# A nanobody against a TIGR03761 family protein

Our starting design is a nanobody that reaches across helices, strands and a loop of its target, a TIGR03761 family integrating conjugative element protein from Gammaproteobacteria. Every structure and every effect on binding here is computed, not measured.

The target sequence is: MPGTTLFSDIRITLHTRVAARLWQAHPTGMLLCLALLRRLLRAEEADDPWAAHWLKQLRIRLNLIAHLLKQKNRRLDQAFASLPGAIHTTQVSNPSPTEFILPLALFSPPGSRLLQQLIDYDLLVRRTLLAWHLGLITQAEKRDFIATIPRLMLQVFSFVNRFRTTGVTRADVRANSPLAQMMAHKLGNLPKKMLAEIQRDDR

The starting nanobody is: EVQLVESGGGLVQTGDSLRLSCAASGSVSNIYWAAWFRQAPGKQRELVARVDNNGNIDYADFAKVRFTISRDTAKQTVYLQMSSLRPEDTAVYYCAVIDIEDLYWGQGTQVTVSS

Structure prediction before any mutation:
């Protein structure tokens, strides 16, 4: 029984303008996306097969972002390793970083992952700018490191925002109910492999 | 159970002003984020303006000059002041709120701007 909800705010500090702009992206920024992800998860828990499909596709998108963050950070690790040992790097930051407040209740496993990736991107940008100022990477590398992740994160925001909760279930799909037909029209057909599994497996 | 109720819409002339209000009909705890969206027939729902709990305010390009979002924390009410209205602003306007528990949507209020 949810008798008393503890109030807890999480403060997120972003030190680069490009990361802060992602938080505030139009039309779907981080806060709305996190809230929509919770709705998506609740729909999947309620046996919505489109929600299950969306979550699988989301995982693939987040895996790509994670891979690219790791790849670019490895390149920067190599670049900084070429510095003399007496040089210690500090992070380049905006002297007036932007703070955002996130209620604890918006956390979810995919939402926390996405949030962590934005925070990791903020750090990647700071490391990229320092490496560029020190002459350790090319201008082409700088542009690539800064531009690639935002495009993918904006696609994640848009993808999550397209989902609509309707109460549809796998039983609706088996019955080809009017609700299942409407969902196929609005969100597209489920993958054929998934449809075959739904028809064979009525658990 | 929380319901958001938008009011203040209606039929107006080009150049007129309107003030939209969004009030909760149940208990809403602390509002962390509030926004106005709009949807014209046959178009996708689009952001108009938003405000978060830390005072960050953000507007769509079409709204930056003509519209103002605000909140009354005592009343837990969100407002959208719209000025210099144009026929292109004709849409159903929706309020959205995130509190400690969930995301809530209103049912919408119609704004119609005649030429």
């Amino acid at each position: 029984m949810p008798g008393t909800t503890l109030f807890s705010d999480i403060r997120i500090t972003l030190h680069t303008r490009v990361a802060a702009r992602l938080w505030q992206a139009h039309p779907t920024g981080m806060l709305l996306c996190l809230a929509l992800l919770r709705r998506l998860l609740r729909a999947e828990e309620a046996d919505d097969p489109w929600a299950a499909h969306w979550l699988k596709q989301l995982r693939i998108r987040l895996n790509l972002i994670a891979h690219l963050l790791k790849q670019k950070n490895r390149r920067l690790d190599q670049a900084f390793a070429s510095l003399p040992g007496a040089i210690h790097t500090t992070q380049v930051s905006n002297p007036s970083p932007t703070e955002f407040i996130l209620p604890l209740a918006l956390f979810s496993p995919p939402g926390s992952r996405l949030l962590q990736q934005l925070i990791d991107y903020d750090l990647l940008v700071r490391r990229t700018l320092l490496a560029w100022h020190l002459g350790l990477i090319t201008q082409a590398e700088k542009r690539d490191f800064i531009a690639t992740i935002p495009r993918l994160m904006l696609q994640v925001f848009s993808f999550v925002n397209r989902f609509r909760t309707t109460g549809v279930t796998r039983a609706d799909v088996r019955a080809n109910s009017p609700l299942a037909q409407m969902m196929a029209h609005k969100l597209g057909n489920l993958p054929k492999k998934m449809l075959a599994e739904i028809q064979r497996d009525d658990r | 159970e929380v319901q958001l109720v938008e009011s203040g819409g209606g039929l107006v002339q080009t150049g007129d002003s309107l003030r939209l209000s969004c009030a909760a009909s149940g208990s809403v705890s602390n509002i962390y984020w509030a926004a106005w969206f709009r949807q014209a027939p046959g178009k996708q729902r689009e952001l108009v303006a938003r405000v978060d709990n830390n005072g960050n305010i953000d507007y769509a390009d079409f709204a930056k000059v003509r519209f103002t979002i605000s909140r009354d924390t005592a009343k837990q009410t969100v407002y959208l002041q719209m000025s210099s209205l144009r026929p292109e602003d004709t849409a159903v306007y929706y309020c959205a709120v995130i509190d400690i528990e969930d995301l809530y949507w209103g049912q919408g209020t119609q704004v119609t701007v005649s030429s």

Numbering runs sequentially along each chain, without an antibody scheme. In CDR3, the binder's Ile98 and Leu103 rest on a hydrophobic helical face around target Leu31, Leu32 and Ala35, with Trp33 from CDR1 alongside. Binder Glu101 and Asp102 meet target Arg38 and Arg42. Binder Tyr32, Asn54 and Asn56 engage the target's strands, while binder Leu47, Arg50 and Asp58 meet the stretch from target Gln24 to Pro27.

## CDR3 and CDR1 against the helices and strands

We begin with Ile98Leu, and the outcome is a large predicted loss of binding. The binder's isoleucine nestles against target Leu31, Ala35 and Leu106; with leucine, the complex has no reliable modelled arrangement. Leucine is equally large but branches farther from the backbone, so shape probably matters here as well as hydrophobicity.

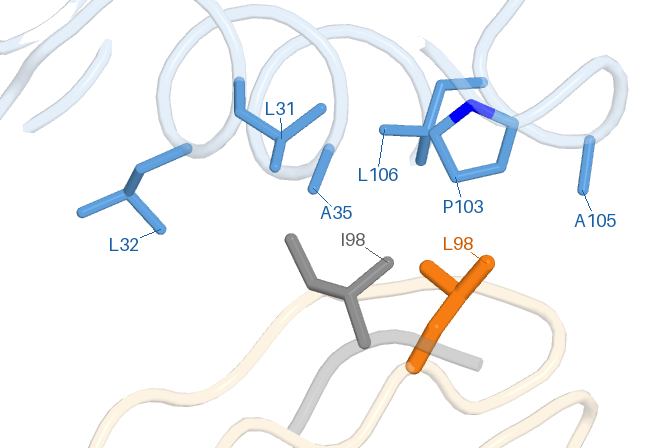
Ile98Leu near target Leu31, Ala35 and Leu106, with the old side chain gray, the new one orange and target residues blue. In every panel, a dashed line is a polar contact in that particular model; a bond that most other predictions lack is treated as absent in the text.

Next we evaluate Leu103Arg, which badly hurts predicted binding. The binder's leucine lies on target Leu32, Ala35 and Leu36, and its backbone hydrogen-bonds to target Arg39. The variant cannot be placed with confidence, plausibly because it brings a positive charge onto a greasy patch bordered by arginines.

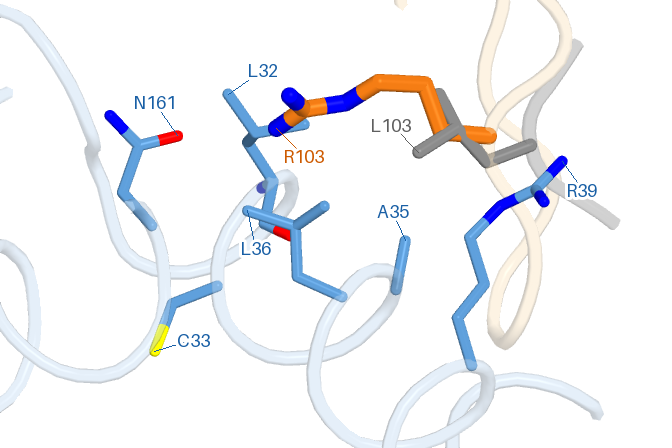
Leu103Arg, overlaid on the earlier pose, with target Leu32, Ala35, Leu36 and Arg39.

The short version for Tyr32Arg: likely much worse binding, as modelled. The binder's tyrosine hydrogen-bonds to target Asp9 and lies against Asp9, Ile101 and Pro103. Arginine could in principle pair with the aspartate, yet no dependable complex emerges, suggesting that the flat ring matters.

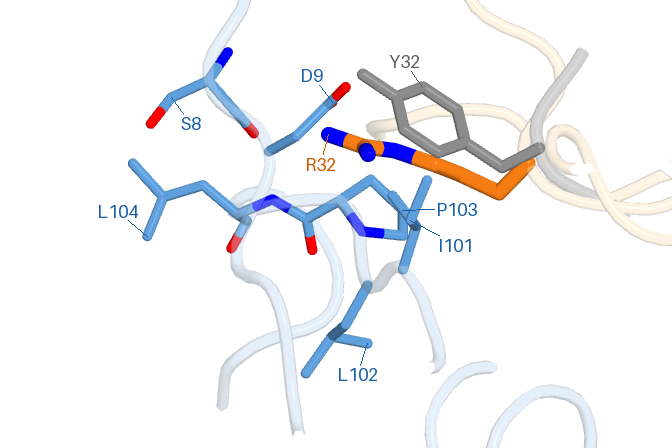
Tyr32Arg, overlaid on the earlier pose, with target Asp9, Ile101 and Pro103.

With Asp102Pro applied, predicted binding is sharply reduced. The binder's aspartate forms a salt bridge with target Arg42, whereas the proline variant finds no convincing fit. Proline removes the charge and constrains the backbone, and either could be responsible. Our starting design remains the running best.

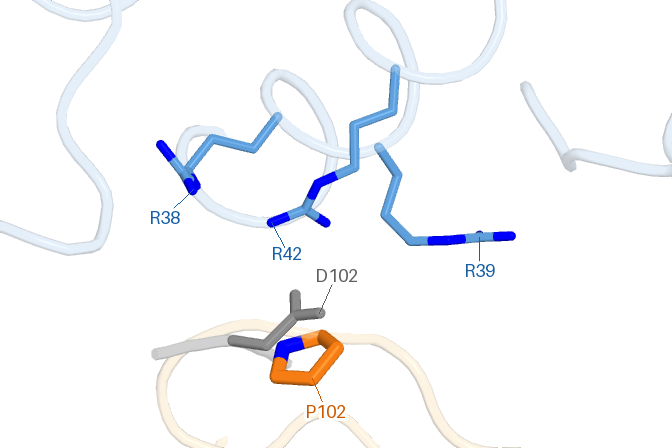
Asp102Pro beside target Arg38, Arg39 and Arg42.

## CDR2 and the middle of CDR3

The outcome of Asn54Gln together with Ile100Thr is a large gain in predicted binding. Like the asparagine, binder Gln54 hydrogen-bonds to the backbone of target Glu99 and touches target Ile101. At binder position 100, contact with target Thr5 gives way to a light brush with Pro103 and Ala105. Elsewhere, binder Asp58 stops resting against target His26, and binder Arg45 comes near the like-charged target Arg164. These contacts do not explain the gain, and we cannot credit either substitution alone. Both enter the running best.

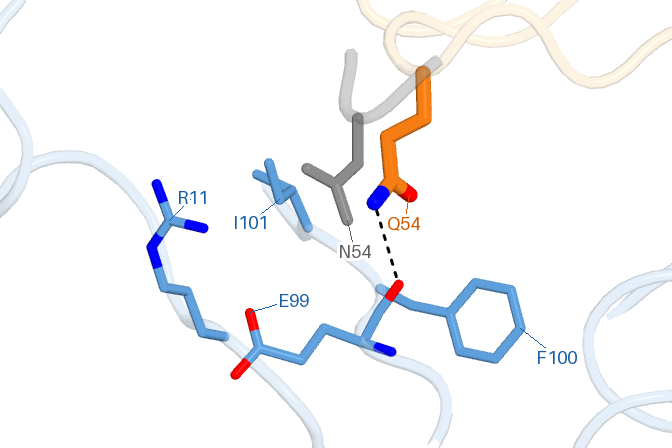
Asn54Gln beside target Glu99, Phe100 and Ile101.

We then evaluate Asp99Met with Thr100Ser, which hurts predicted binding. Before and after, both binder positions only graze target Pro103, with position 100 also near Ala105. Binder Asp58 settles back against target His26, but binder Gln54 loses its hydrogen bond to the target's Glu99 backbone. That loss may contribute, though we cannot say which substitution causes it. Neither is kept.

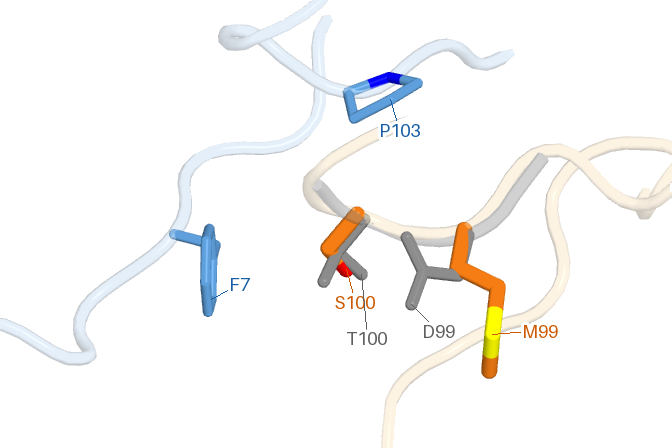
Thr100Ser and Asp99Met with target Phe7 and Pro103.

The short version for Asp58Asn: predicted binding is worse. The binder's aspartate hydrogen-bonds to target His26, while asparagine merely skims target Gln24. The two are nearly the same size, so the histidine appears to prefer a charged acceptor, and aspartate stays.

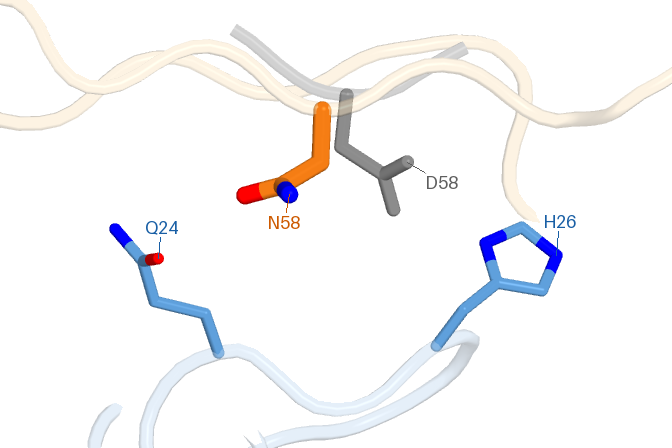
Asp58Asn with target Gln24 and His26.

With Leu103Phe applied, binding is expected to be greatly reduced. In the running best, the binder's leucine sits on target Leu32 and Ala35; with phenylalanine, the nanobody's placement becomes uncertain. Since arginine fares poorly too, this site seems to need a particular shape as well as a nonpolar surface.

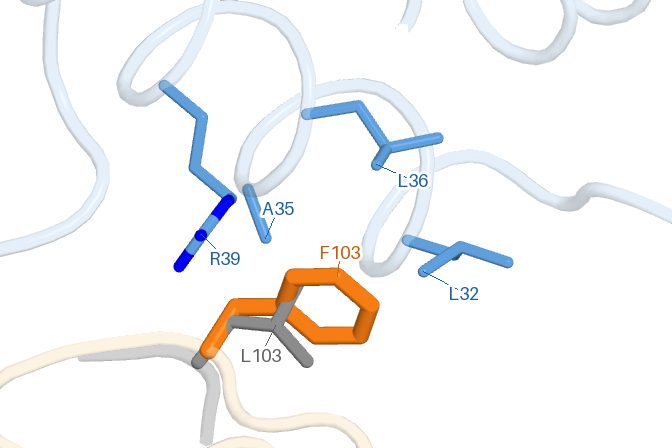
Leu103Phe with target Leu32, Ala35, Leu36 and Arg39.

The outcome of Asp52Thr is a large predicted loss of binding. The binder's aspartate makes only glancing contact with target Gln24, yet threonine leaves no trustworthy arrangement. The contacts offer no explanation, though the aspartate may help shape CDR2.

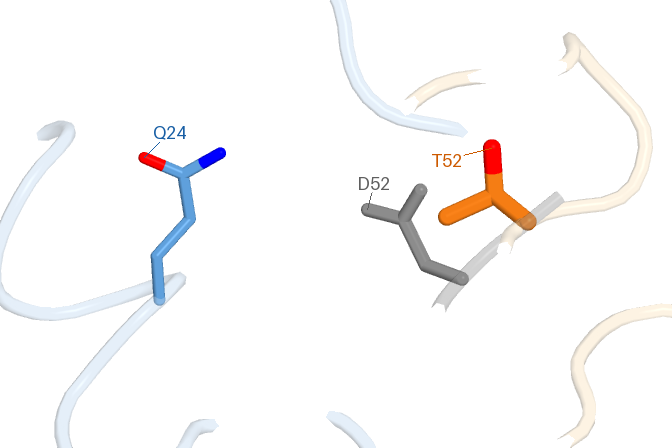
Asp52Thr next to target Gln24.

Now we evaluate Thr100Trp, which severely hurts predicted binding. The binder's threonine just reaches target Pro103 and Ala105, and the tryptophan variant has no confidently modelled position. Light contact need not mean spare room, and the large ring probably crowds the site. The running best still carries only Asn54Gln and Ile100Thr.

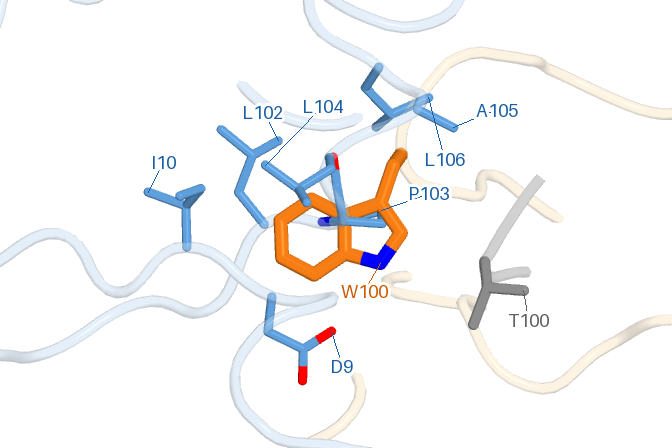
Thr100Trp, overlaid on the earlier pose, with target Pro103, Leu104, Ala105 and Leu106.

## CDR1 and CDR2 beside the target's strands

The short version for Asn30Arg: predicted binding is better. The binder's asparagine has no consistent partner on the target, but arginine lies along target Phe7 and forms a salt bridge with target Asp9. Compare this with Tyr32Arg: here the long, charged side chain can apparently reach the aspartate while leaving the tyrosine in place. Arg30 joins the running best.

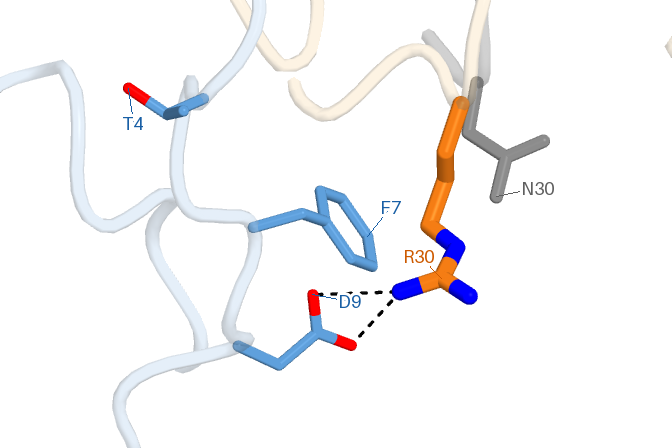
Asn30Arg with target Thr4, Phe7 and Asp9.

With Asn53Ile applied, predicted binding is enhanced. The binder's asparagine scarcely meets target Ile101, whereas isoleucine settles against it, a natural pairing of nonpolar side chains. Binder Arg45 is also no longer close to target Arg164, which may ease repulsion. We carry Ile53 forward.

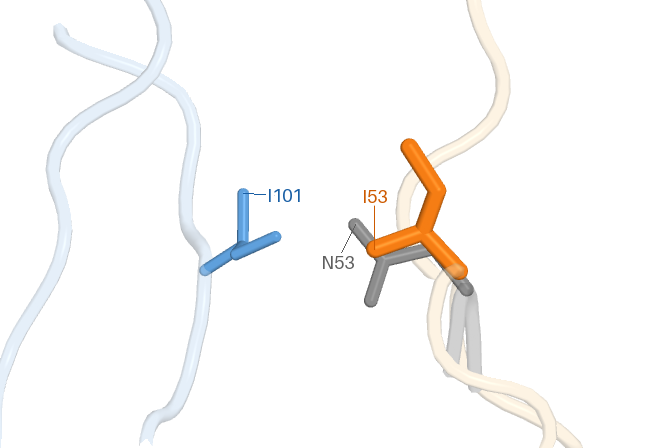
Asn53Ile beside target Ile101.

## CDR3, CDR1 and the loop around target His26

The outcome of Leu103Ala is a large predicted loss of binding. Binder Ala103 makes a backbone hydrogen bond to target Arg39 but gives up leucine's contacts with target Leu32 and Ala35. Binder Arg50 gains contact with target Gln24, while binder Asp102 loses a salt bridge to target Arg38. Alanine seems too small to cover the patch, so smaller, aromatic and charged replacements all fall far short of leucine.

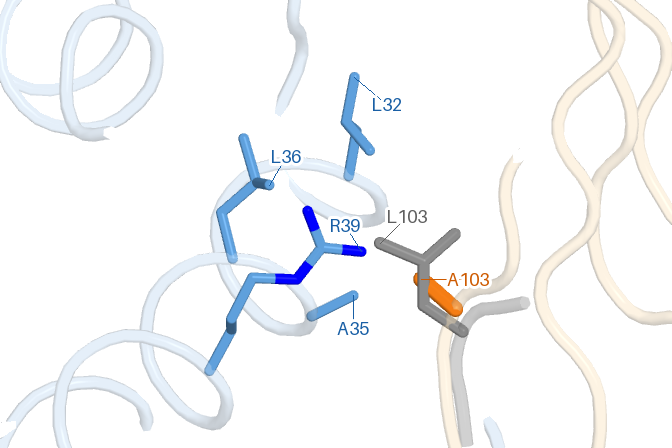
Leu103Ala with target Leu32, Ala35, Leu36 and Arg39.

We next evaluate Val28Ile with Thr100Ala, which neither helps nor hurts predicted binding appreciably. Binder position 28 has no lasting target contact with either residue. Binder Ala100 still grazes target Pro103 and Ala105, losing only threonine's faint touch on target Ser8. The threonine's hydroxyl therefore looks dispensable, at least in this pairing. The running best is unchanged.

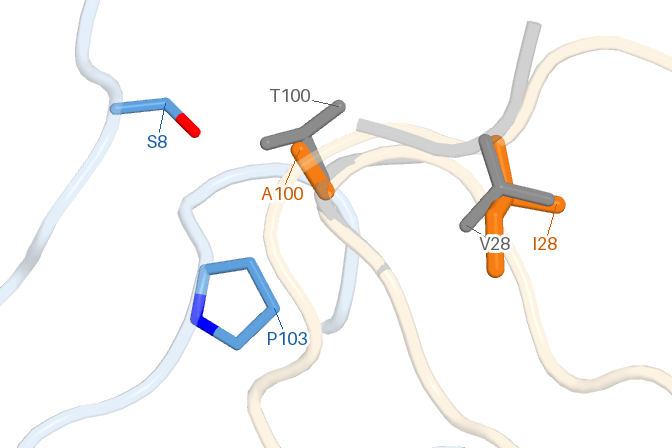
Thr100Ala and Val28Ile with target Ser8 and Pro103.

The short version for Arg50Trp: binding is expected to be worse. The binder's arginine hydrogen-bonds to the backbone of target Gln24, Ala25, Pro27 and Thr28. Tryptophan simply leans on Gln24, and binder Gln54 also loses a hydrogen bond to the backbone of target Ile101. An indole ring apparently cannot replace arginine's spread of hydrogen-bond donors, so arginine stays.

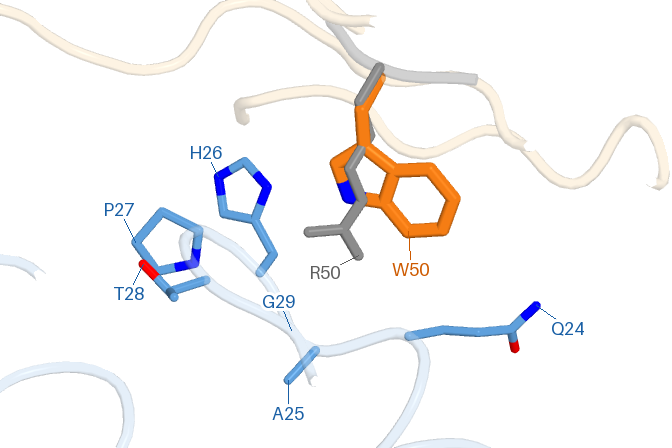
Arg50Trp beside the target stretch from Gln24 to Gly29.

## The whole interface

The best design overall carries Asn30Arg, Asn53Ile, Asn54Gln and Ile100Thr. Its interface is confidently modelled, and its predicted binding is far better than at the start.

Its sequence is: EVQLVESGGGLVQTGDSLRLSCAASGSVSRIYWAAWFRQAPGKQRELVARVDIQGNIDYADFAKVRFTISRDTAKQTVYLQMSSLRPEDTAVYYCAVIDTEDLYWGQGTQVTVSS

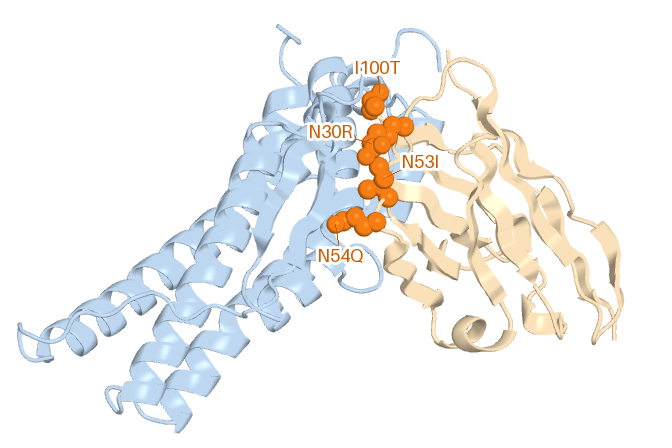
The final complex, with the target pale blue, the binder pale orange and side chains that differ from the start as orange spheres.

So what does this target want? On its helical face, the predictions favor closely fitting aliphatic side chains, binder Ile98 and Leu103, with binder Asp102 answering the neighboring target arginines. Along its strands, they favor binder Tyr32 and Arg30 at target Asp9, and a nonpolar residue at binder position 53 against target Ile101. Binder Gln54 bonds to the strand backbone, though its benefit is seen only together with Thr100. Around target His26, they favor hydrogen-bond donors from binder Arg50 and an acid at binder position 58.

The predictions argue against reshaping binder position 98 or 103, putting a bulky ring at 50 or 100, trading Tyr32 for arginine, or placing proline at 102. They also favor keeping binder Asp52, however little of the target it touches.